The surface that the nanobody covered on its target, a bacterial HIRAN domain-containing protein, was a short helical stretch and the loops and strands around it. Leucines and a valine lay there beside aspartates and exposed backbone groups.

The target sequence was: MYEPSRVLLSFHIAGFQYADGALVLGDLKAGDKLTLCAERDNPHDPEAVAIYYGKTKLGYVPGNEVGPLSLMMYYGHEDVFEARVQQVAPERSPWHQVRVGLYVVDAR

The starting nanobody was: QVQLVESGGGLVQAGGSLRLSCAASGSTFNIRAMGWYRQAPGKQRELVAAIASSGLKWYGDFVKGRFTISRGNAKNTVYLQMNSLSVEDTAVYYCAATQRLSENAFRRYWGQGTQVTVSS

Predicted complex (target, then binder):
Amino acid sequence: MYEPSRVLLSFHIAGFQYADGALVLGDLKAGDKLTLCAERDNPHDPEAVAIYYGKTKLGYVPGNEVGPLSLMMYYGHEDVFEARVQQVAPERSPWHQVRVGLYVVDAR
Amino acid sequence: QVQLVESGGGLVQAGGSLRLSCAASGSTFNIRAMGWYRQAPGKQRELVAAIASSGLKWYGDFVKGRFTISRGNAKNTVYLQMNSLSVEDTAVYYCAATQRLSENAFRRYWGQGTQVTVSS
Repeated sequence: MYEPSRVLLSFHIAGFQYADGALVLGDLKAGDKLTLCAERDNPHDPEAVAIYYGKTKLGYVPGNEVGPLSLMMYYGHEDVFEARVQQVAPERSPWHQVRVGLYVVDAR
Repeated sequence: QVQLVESGGGLVQAGGSLRLSCAASGSTFNIRAMGWYRQAPGKQRELVAAIASSGLKWYGDFVKGRFTISRGNAKNTVYLQMNSLSVEDTAVYYCAATQRLSENAFRRYWGQGTQVTVSS
């Protein structure tokens, strides 16, 4: 039996200080589900993958992690993984305040 | 449904201090956090400080202890005390708030902004 918490990738949200995440940081907790959104129409970075908590944009998947993920999403494979909050640390610098885990979804 | 009104901006000499205020009015149930963002010309808007309804506070990295966010006696009023200002702090400062609509649904509100100009 596969556990849904098998981690493929873990990273801190990039650009957190420029997005709206500070406004929900007090309500974020480990295990919260996140939504990834490929920004293919982004004129500055068409490989960018944004991270959302509901409708609140938290920032981006870091550039050094994003390439394979962006490609999988481009070909419609985003349903094989899910993103969740791993750690919330409001006392740290914004680029270390929220850590995200990307997990294999094996129980469909 | 929530209006945010900022005040306290203006011109100040480098090394000086300013205190910004923001008051929320309207349908202010379940305001979860209030805070300040800033935007200088040609730059991205960035977090300055935020305070949760619990009282927990957090700051942008550039603040380096110079600014302090606090809640006023009125429940939906926040202040930003800005000390040791430098020219790099020149920007429009925006009050922001989040209101919780459901377990994971939040609505964001922004004020119109207040100009802070730091002269050398």

All structures and outcomes described here were computed predictions, untested by experiment. Residues were numbered sequentially along each chain, without an antibody numbering scheme.

At the start, binder residues A33, Y37, A96, T98 and W110 surrounded target L23, while binder arginines formed salt bridges with target D20 and D27. Each candidate carried a few swaps in the binder and was compared with the template, the best design up to that point.

The first candidate combined Y59H in CDR2 with R100Y in CDR3. Y59 had only grazed target P94, whereas R100 had formed a salt bridge with target D27. For this pair, predicted binding was far lower. No reliable pose emerged. Tyrosine could not replace the positive charge facing D27, a plausible cause, although neither swap was tested alone.

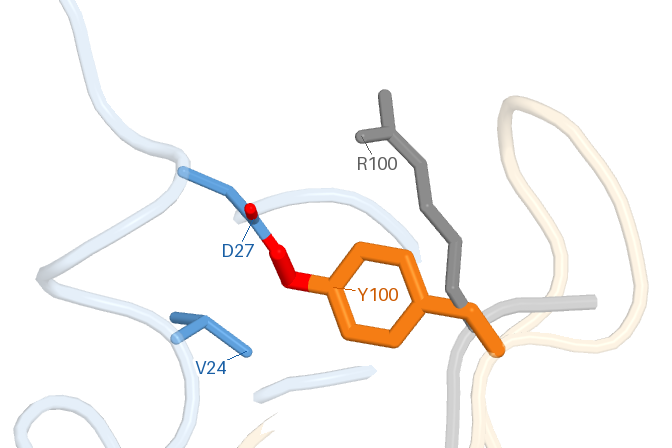
R100Y is shown near target V24 and D27, with the old side chain gray, the new one orange and target residues blue. These views use one predicted model apiece and draw its polar contacts as dashes; only those that persist from model to model count as bonds in the text.

The next candidate carried R32H, Y59L and E103L. R32, in CDR1, had rested against target D27 in a salt bridge, while Y59 and E103 had brushed target P94 and Y53, respectively. In predicted binding, the variant fell far short of the template. It could not be placed with confidence, perhaps because histidine, short and mostly neutral, made a poor partner for the aspartate.

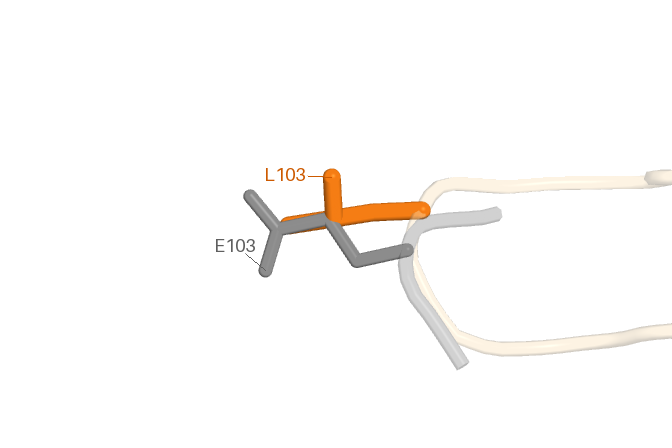
E103L is shown on the template's pose, with no target residue close enough to be drawn.

R32K was then paired with L56I. Besides the arginine at target D27, this changed a CDR2 leucine that had lain against target P90. Against the template, the variant lost heavily on predicted affinity, and its pose was uncertain. Charge and hydrophobicity had both been conserved, which suggested that shape mattered, whether arginine's broad guanidinium group or leucine's branching.

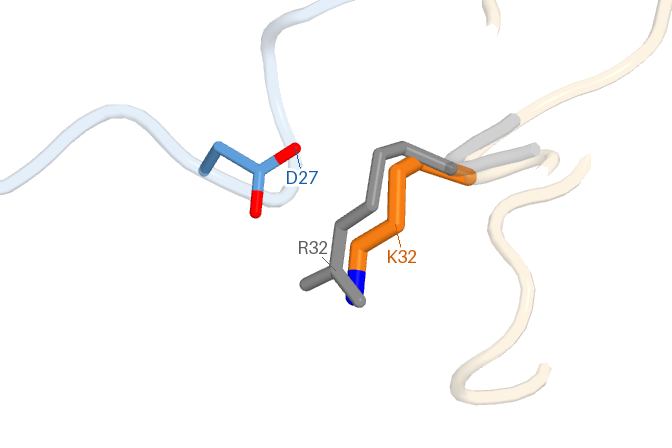
R32K is shown beside target D27.

The fourth candidate joined K57T in CDR2 to T98A in CDR3. K57 had made no lasting contact, while T98 had touched target L23 and hydrogen bonded to its backbone. For these swaps, predicted binding was far higher, and the candidate became the template. A98 still met L23 without the hydrogen bond, and T57 found no steady partner. A smaller, nonpolar side chain may have seated the leucine better, though an indirect contribution from K57T remained possible.

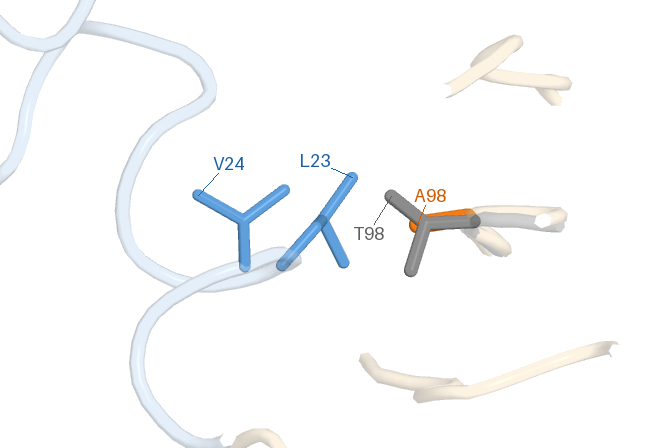
T98A is shown with target L23 and V24.

W58L, E103Y and R108K came next. W58, in CDR2, had covered target A22, L25 and G26 and hydrogen bonded to the A22 backbone. In CDR3, E103 had scarcely reached target Y53, while R108 had formed a salt bridge with target D20 and hydrogen bonds with target T56 and the K55 backbone. The variant outperformed the template in predicted binding, and all three swaps were carried forward. L58 retained only target L25, and K108 only target T56, but Y103 lay against target D32, hydrogen bonded to it and made a backbone hydrogen bond to Y53. The tyrosine's gains probably outweighed the contacts lost at the other positions.

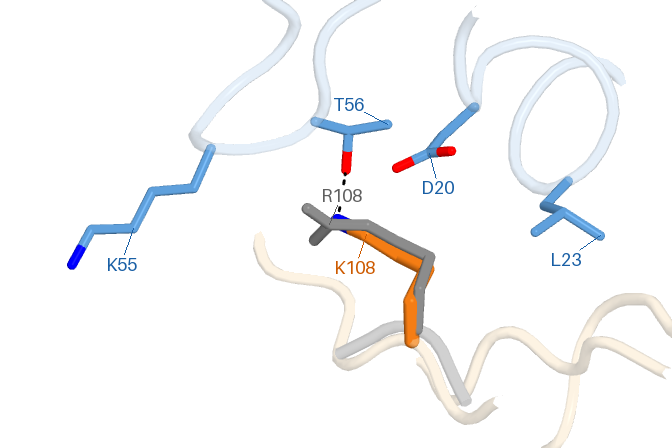
R108K is shown with target D20, L23, K55 and T56.

The sixth candidate changed CDR3 through A105R and K108H. A105 had lacked a steady contact, and K108 had leaned on target T56 and hydrogen bonded to it. Against the template, the variant lost badly on computed affinity. H108 kept the T56 interactions and added target D20 and L23, R105 found no partner, and binder L47 no longer packed against target Q17. These contacts did not readily explain so large a fall.

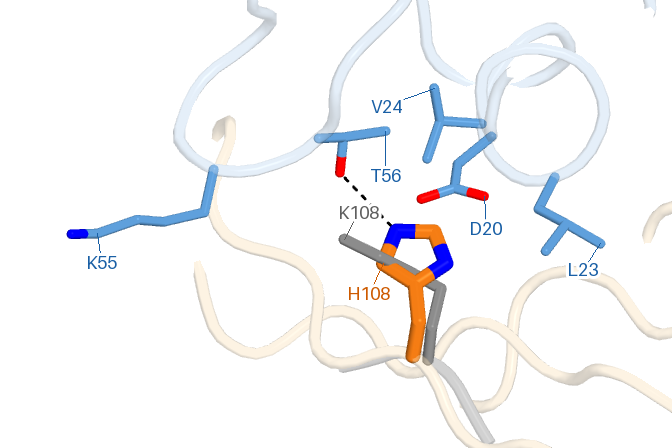
K108H is shown with target D20, L23, V24, K55 and T56.

A98D, N104Y and F106W also fell within CDR3. A98 had touched target L23, N104 had met target Y53 and G54, and F106 had spanned target V24, D27 and Y53. For this trio, predicted binding was much lower, with no dependable pose. Burying a carboxylate beside a leucine was probably costly, and the two larger aromatic side chains may have added crowding.

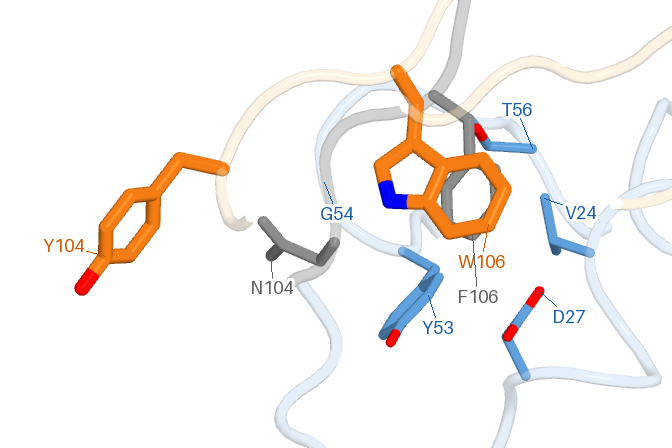
F106W and N104Y are shown on the template's pose, near target V24, D27, Y53, G54 and T56.

The eighth candidate carried L58N and K108Y, replacing the residues that had contacted target L25 and T56. Its modelled binding greatly underperformed the template's. N58 still touched L25, and Y108 kept the T56 hydrogen bond while reaching target D20 and L23. The contacts offered no clear cause, though a polar amide may have suited L25 less well than a hydrocarbon did.

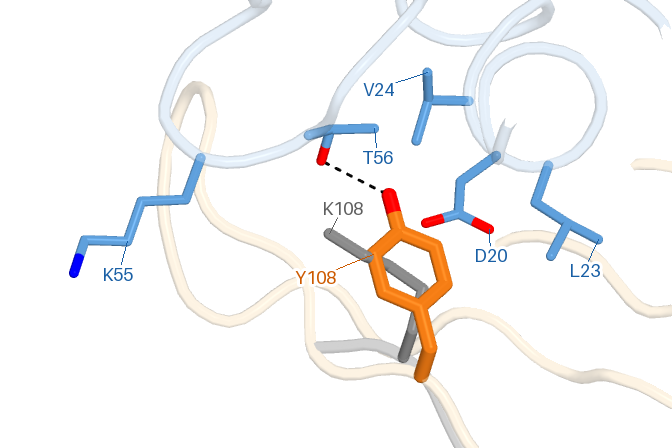
K108Y is shown with target D20, L23, V24, K55 and T56.

A96I was tried with K108M. A96, at the base of CDR3, had sat against target L23, and K108 had hydrogen bonded to target T56. The variant lost to the template on predicted affinity by a wide margin, and no trustworthy complex was obtained. Methionine could not donate that hydrogen bond, and the branched isoleucine may have taken space that L23 needed.

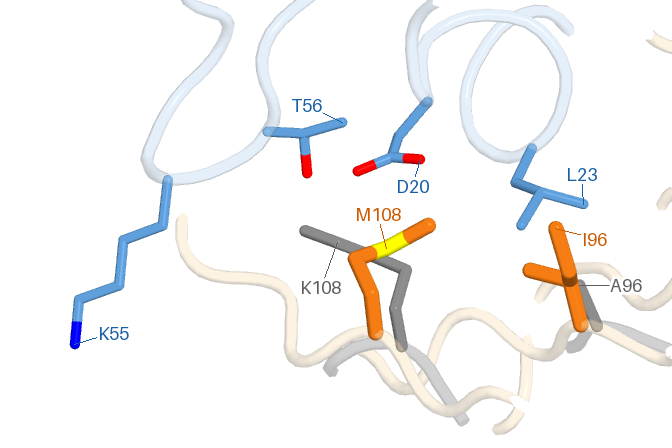
K108M and A96I are shown with target D20, L23, K55 and T56.

The tenth candidate combined L58H and Y103R. L58 had rested on target L25, and Y103 had engaged target D32 and Y53. For these swaps, computed binding was far lower. H58 stayed on L25 and R103 formed a salt bridge with D32, while binder K108 left target T56 for a salt bridge with target D20. The new charge pairs apparently did not repay the loss of the tyrosine's packing, the greater polarity at position 58, or both.

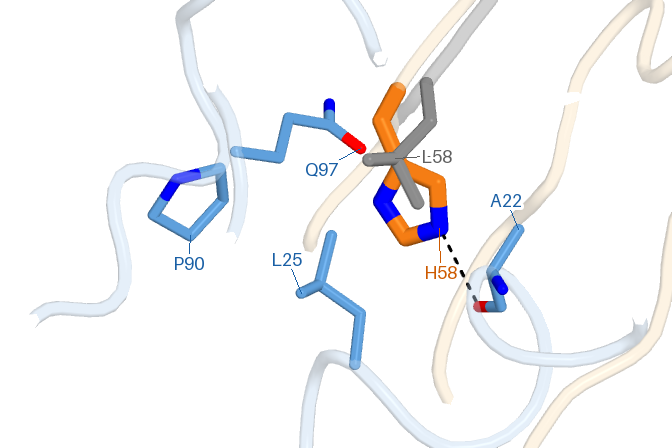
L58H is shown with target A22, L25, P90 and Q97.

A50V and Y59M both lay in CDR2, where A50 had contacted target A22 and Y59 had skimmed target P94. The variant's predicted binding roughly paralleled that of the template, which was retained. V50 reached target L23 as well as A22, binder W110 regained contact with L23, and M59 remained marginal. Both positions seemed to tolerate these nonpolar replacements, with no evident net benefit from the extra packing.

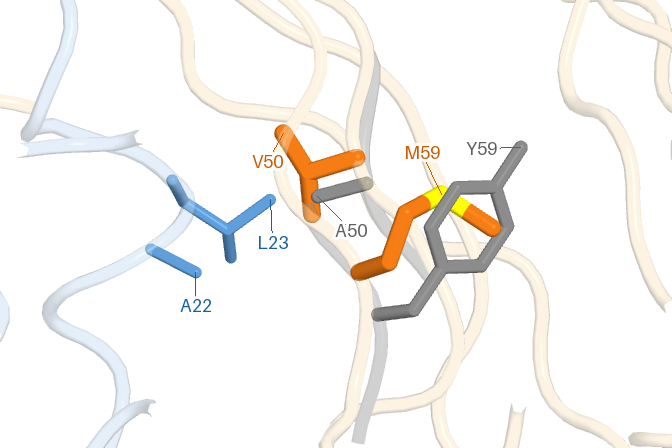
A50V and Y59M are shown with target A22 and L23.

The twelfth candidate carried L56F and K108N, at positions that had met target P90 and T56, respectively. Against the template, it lost heavily on expected affinity. Its placement was unresolved, so any explanation was tentative: phenylalanine may have been too bulky beside the proline, or asparagine too short to reach the threonine.

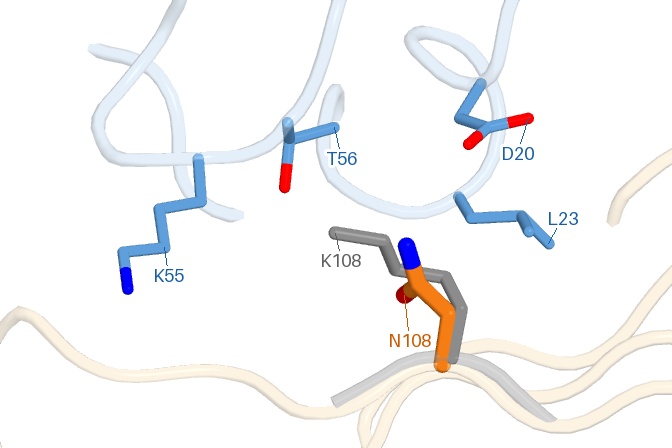
K108N is shown on the template's pose, near target D20, L23, K55 and T56.

L58N, F106Y and K108H were then combined. L58 had touched target L25, F106 had covered target V24, D27 and Y53, and K108 had bonded to target T56. For this set, predicted binding was far lower. N58 added a hydrogen bond to target Q97, Y106 made one to D27, and H108 kept the one to T56. Elsewhere, binder R100 lost its salt bridge with D27, Y103 its hydrogen bond to target D32, and L47 its packing against target Q17. The new hydroxyl may have competed with R100 for the aspartate.

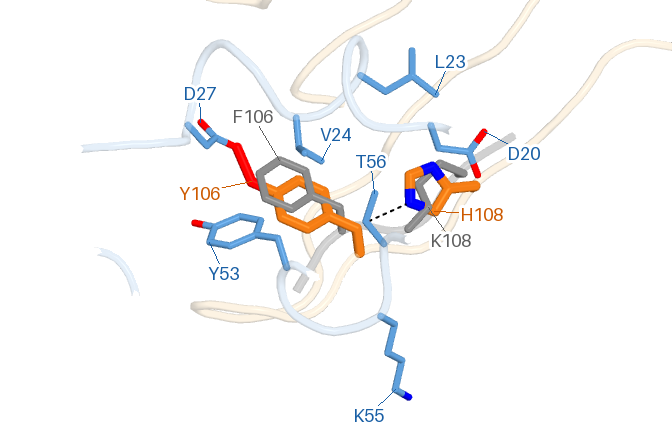
F106Y and K108H are shown with target D20, L23, V24, D27, Y53, K55 and T56.

The fourteenth candidate paired L58W with K108H, again replacing the partners of target L25 and T56. It outperformed the template in predicted binding and took its place. The restored W58 spread across target L23, L25 and G26 and hydrogen bonded to the A22 backbone, while H108 touched target D20 and bonded to T56. In the framework, Y37 gained hydrogen bonds to the backbone of target D20 and L23, and D61 gained one to target S93, although L47 stopped packing against target Q17. Binder A96 also eased away from L23. Since H108 had appeared in two much poorer candidates, the broad indole was the likelier source of the gain, but it was not tested alone.

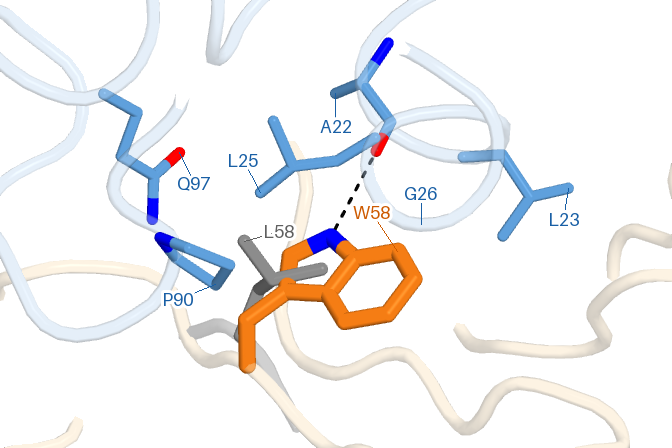
L58W is shown with target A22, L23, L25, G26, P90 and Q97.

W58V and A96L followed. W58 had lain along the target helix from A22 to G26, whereas A96 had only grazed target L23. Against the template, the variant lost by a large margin on predicted affinity. V58 hardly reached the target, L96 and H108 pressed on L23, and the hydrogen bonds just gained by binder Y37 and D61 disappeared. Valine was probably too small to fill the tryptophan's place, and the leucine may have shifted the fit around L23.

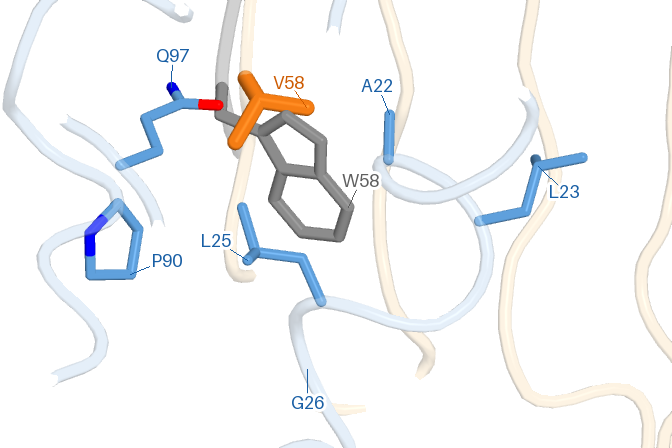
W58V is shown with target A22, L23, L25, G26, P90 and Q97.

The sixteenth candidate carried A96Y, A98Y and Y103E. A98 had contacted target L23, with A96 just within reach of it, and Y103 had bonded to target D32 and Y53. The variant greatly underperformed the template in modelled binding and yielded no convincing pose. Two aromatic rings probably left little room for L23. Glutamate also brought a negative charge near D32, although earlier templates had accommodated it.

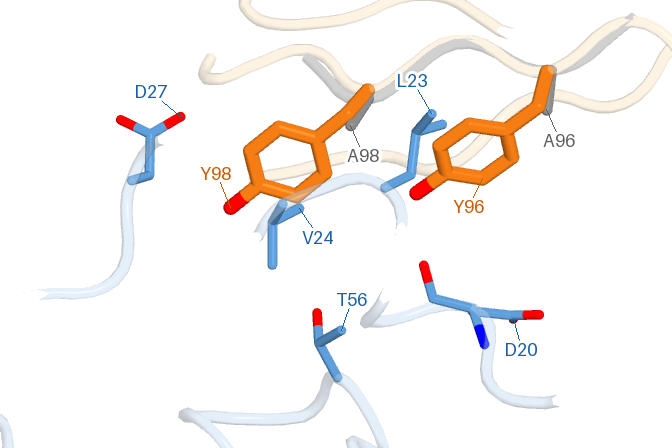
A98Y and A96Y are shown on the template's pose, near target D20, L23, V24, D27 and T56.

The best design overall was the fourteenth candidate, which differed from the start by K57T, T98A, E103Y and R108H. Its predicted binding was far better than the starting nanobody's, and its interface was modelled with confidence.

Its sequence was: QVQLVESGGGLVQAGGSLRLSCAASGSTFNIRAMGWYRQAPGKQRELVAAIASSGLTWYGDFVKGRFTISRGNAKNTVYLQMNSLSVEDTAVYYCAAAQRLSYNAFRHYWGQGTQVTVSS

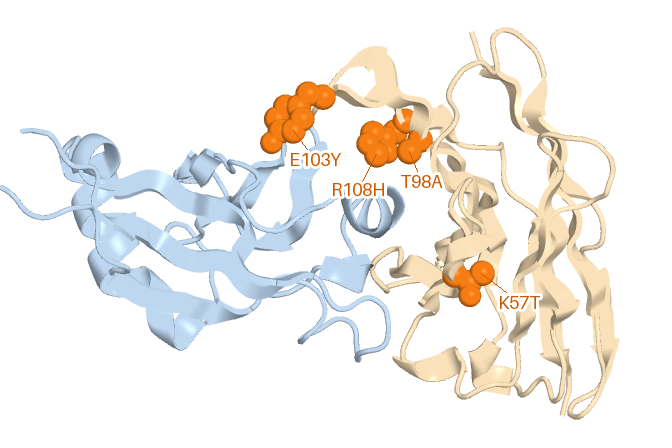
The whole final complex is shown with the target pale blue, the binder pale orange and the side chains that differ from the start as orange spheres.

The predictions favored a binder that left room for target L23, with alanines at 96 and 98, and covered the adjoining helix with tryptophan at 58. They favored tyrosine at 103 facing target D32, phenylalanine at 106 over target V24 and Y53, leucine at 56 against target P90, and arginines at 32 and 100 paired with target D27. At binder position 108, every template offered a hydrogen bond to target T56, with histidine serving in the best, though that bond alone was not enough. Framework residues Y37, R45, L47 and D61 supplied further polar contacts and were never varied.

Because the swaps came in groups, the warnings were inferences too. The predictions went against bulk or charge at 96 and 98, small or polar residues at 58, and changes that disturbed the salt bridges to target D27. Extra contacts did not by themselves bring better predicted binding, particularly when established ones were lost in exchange.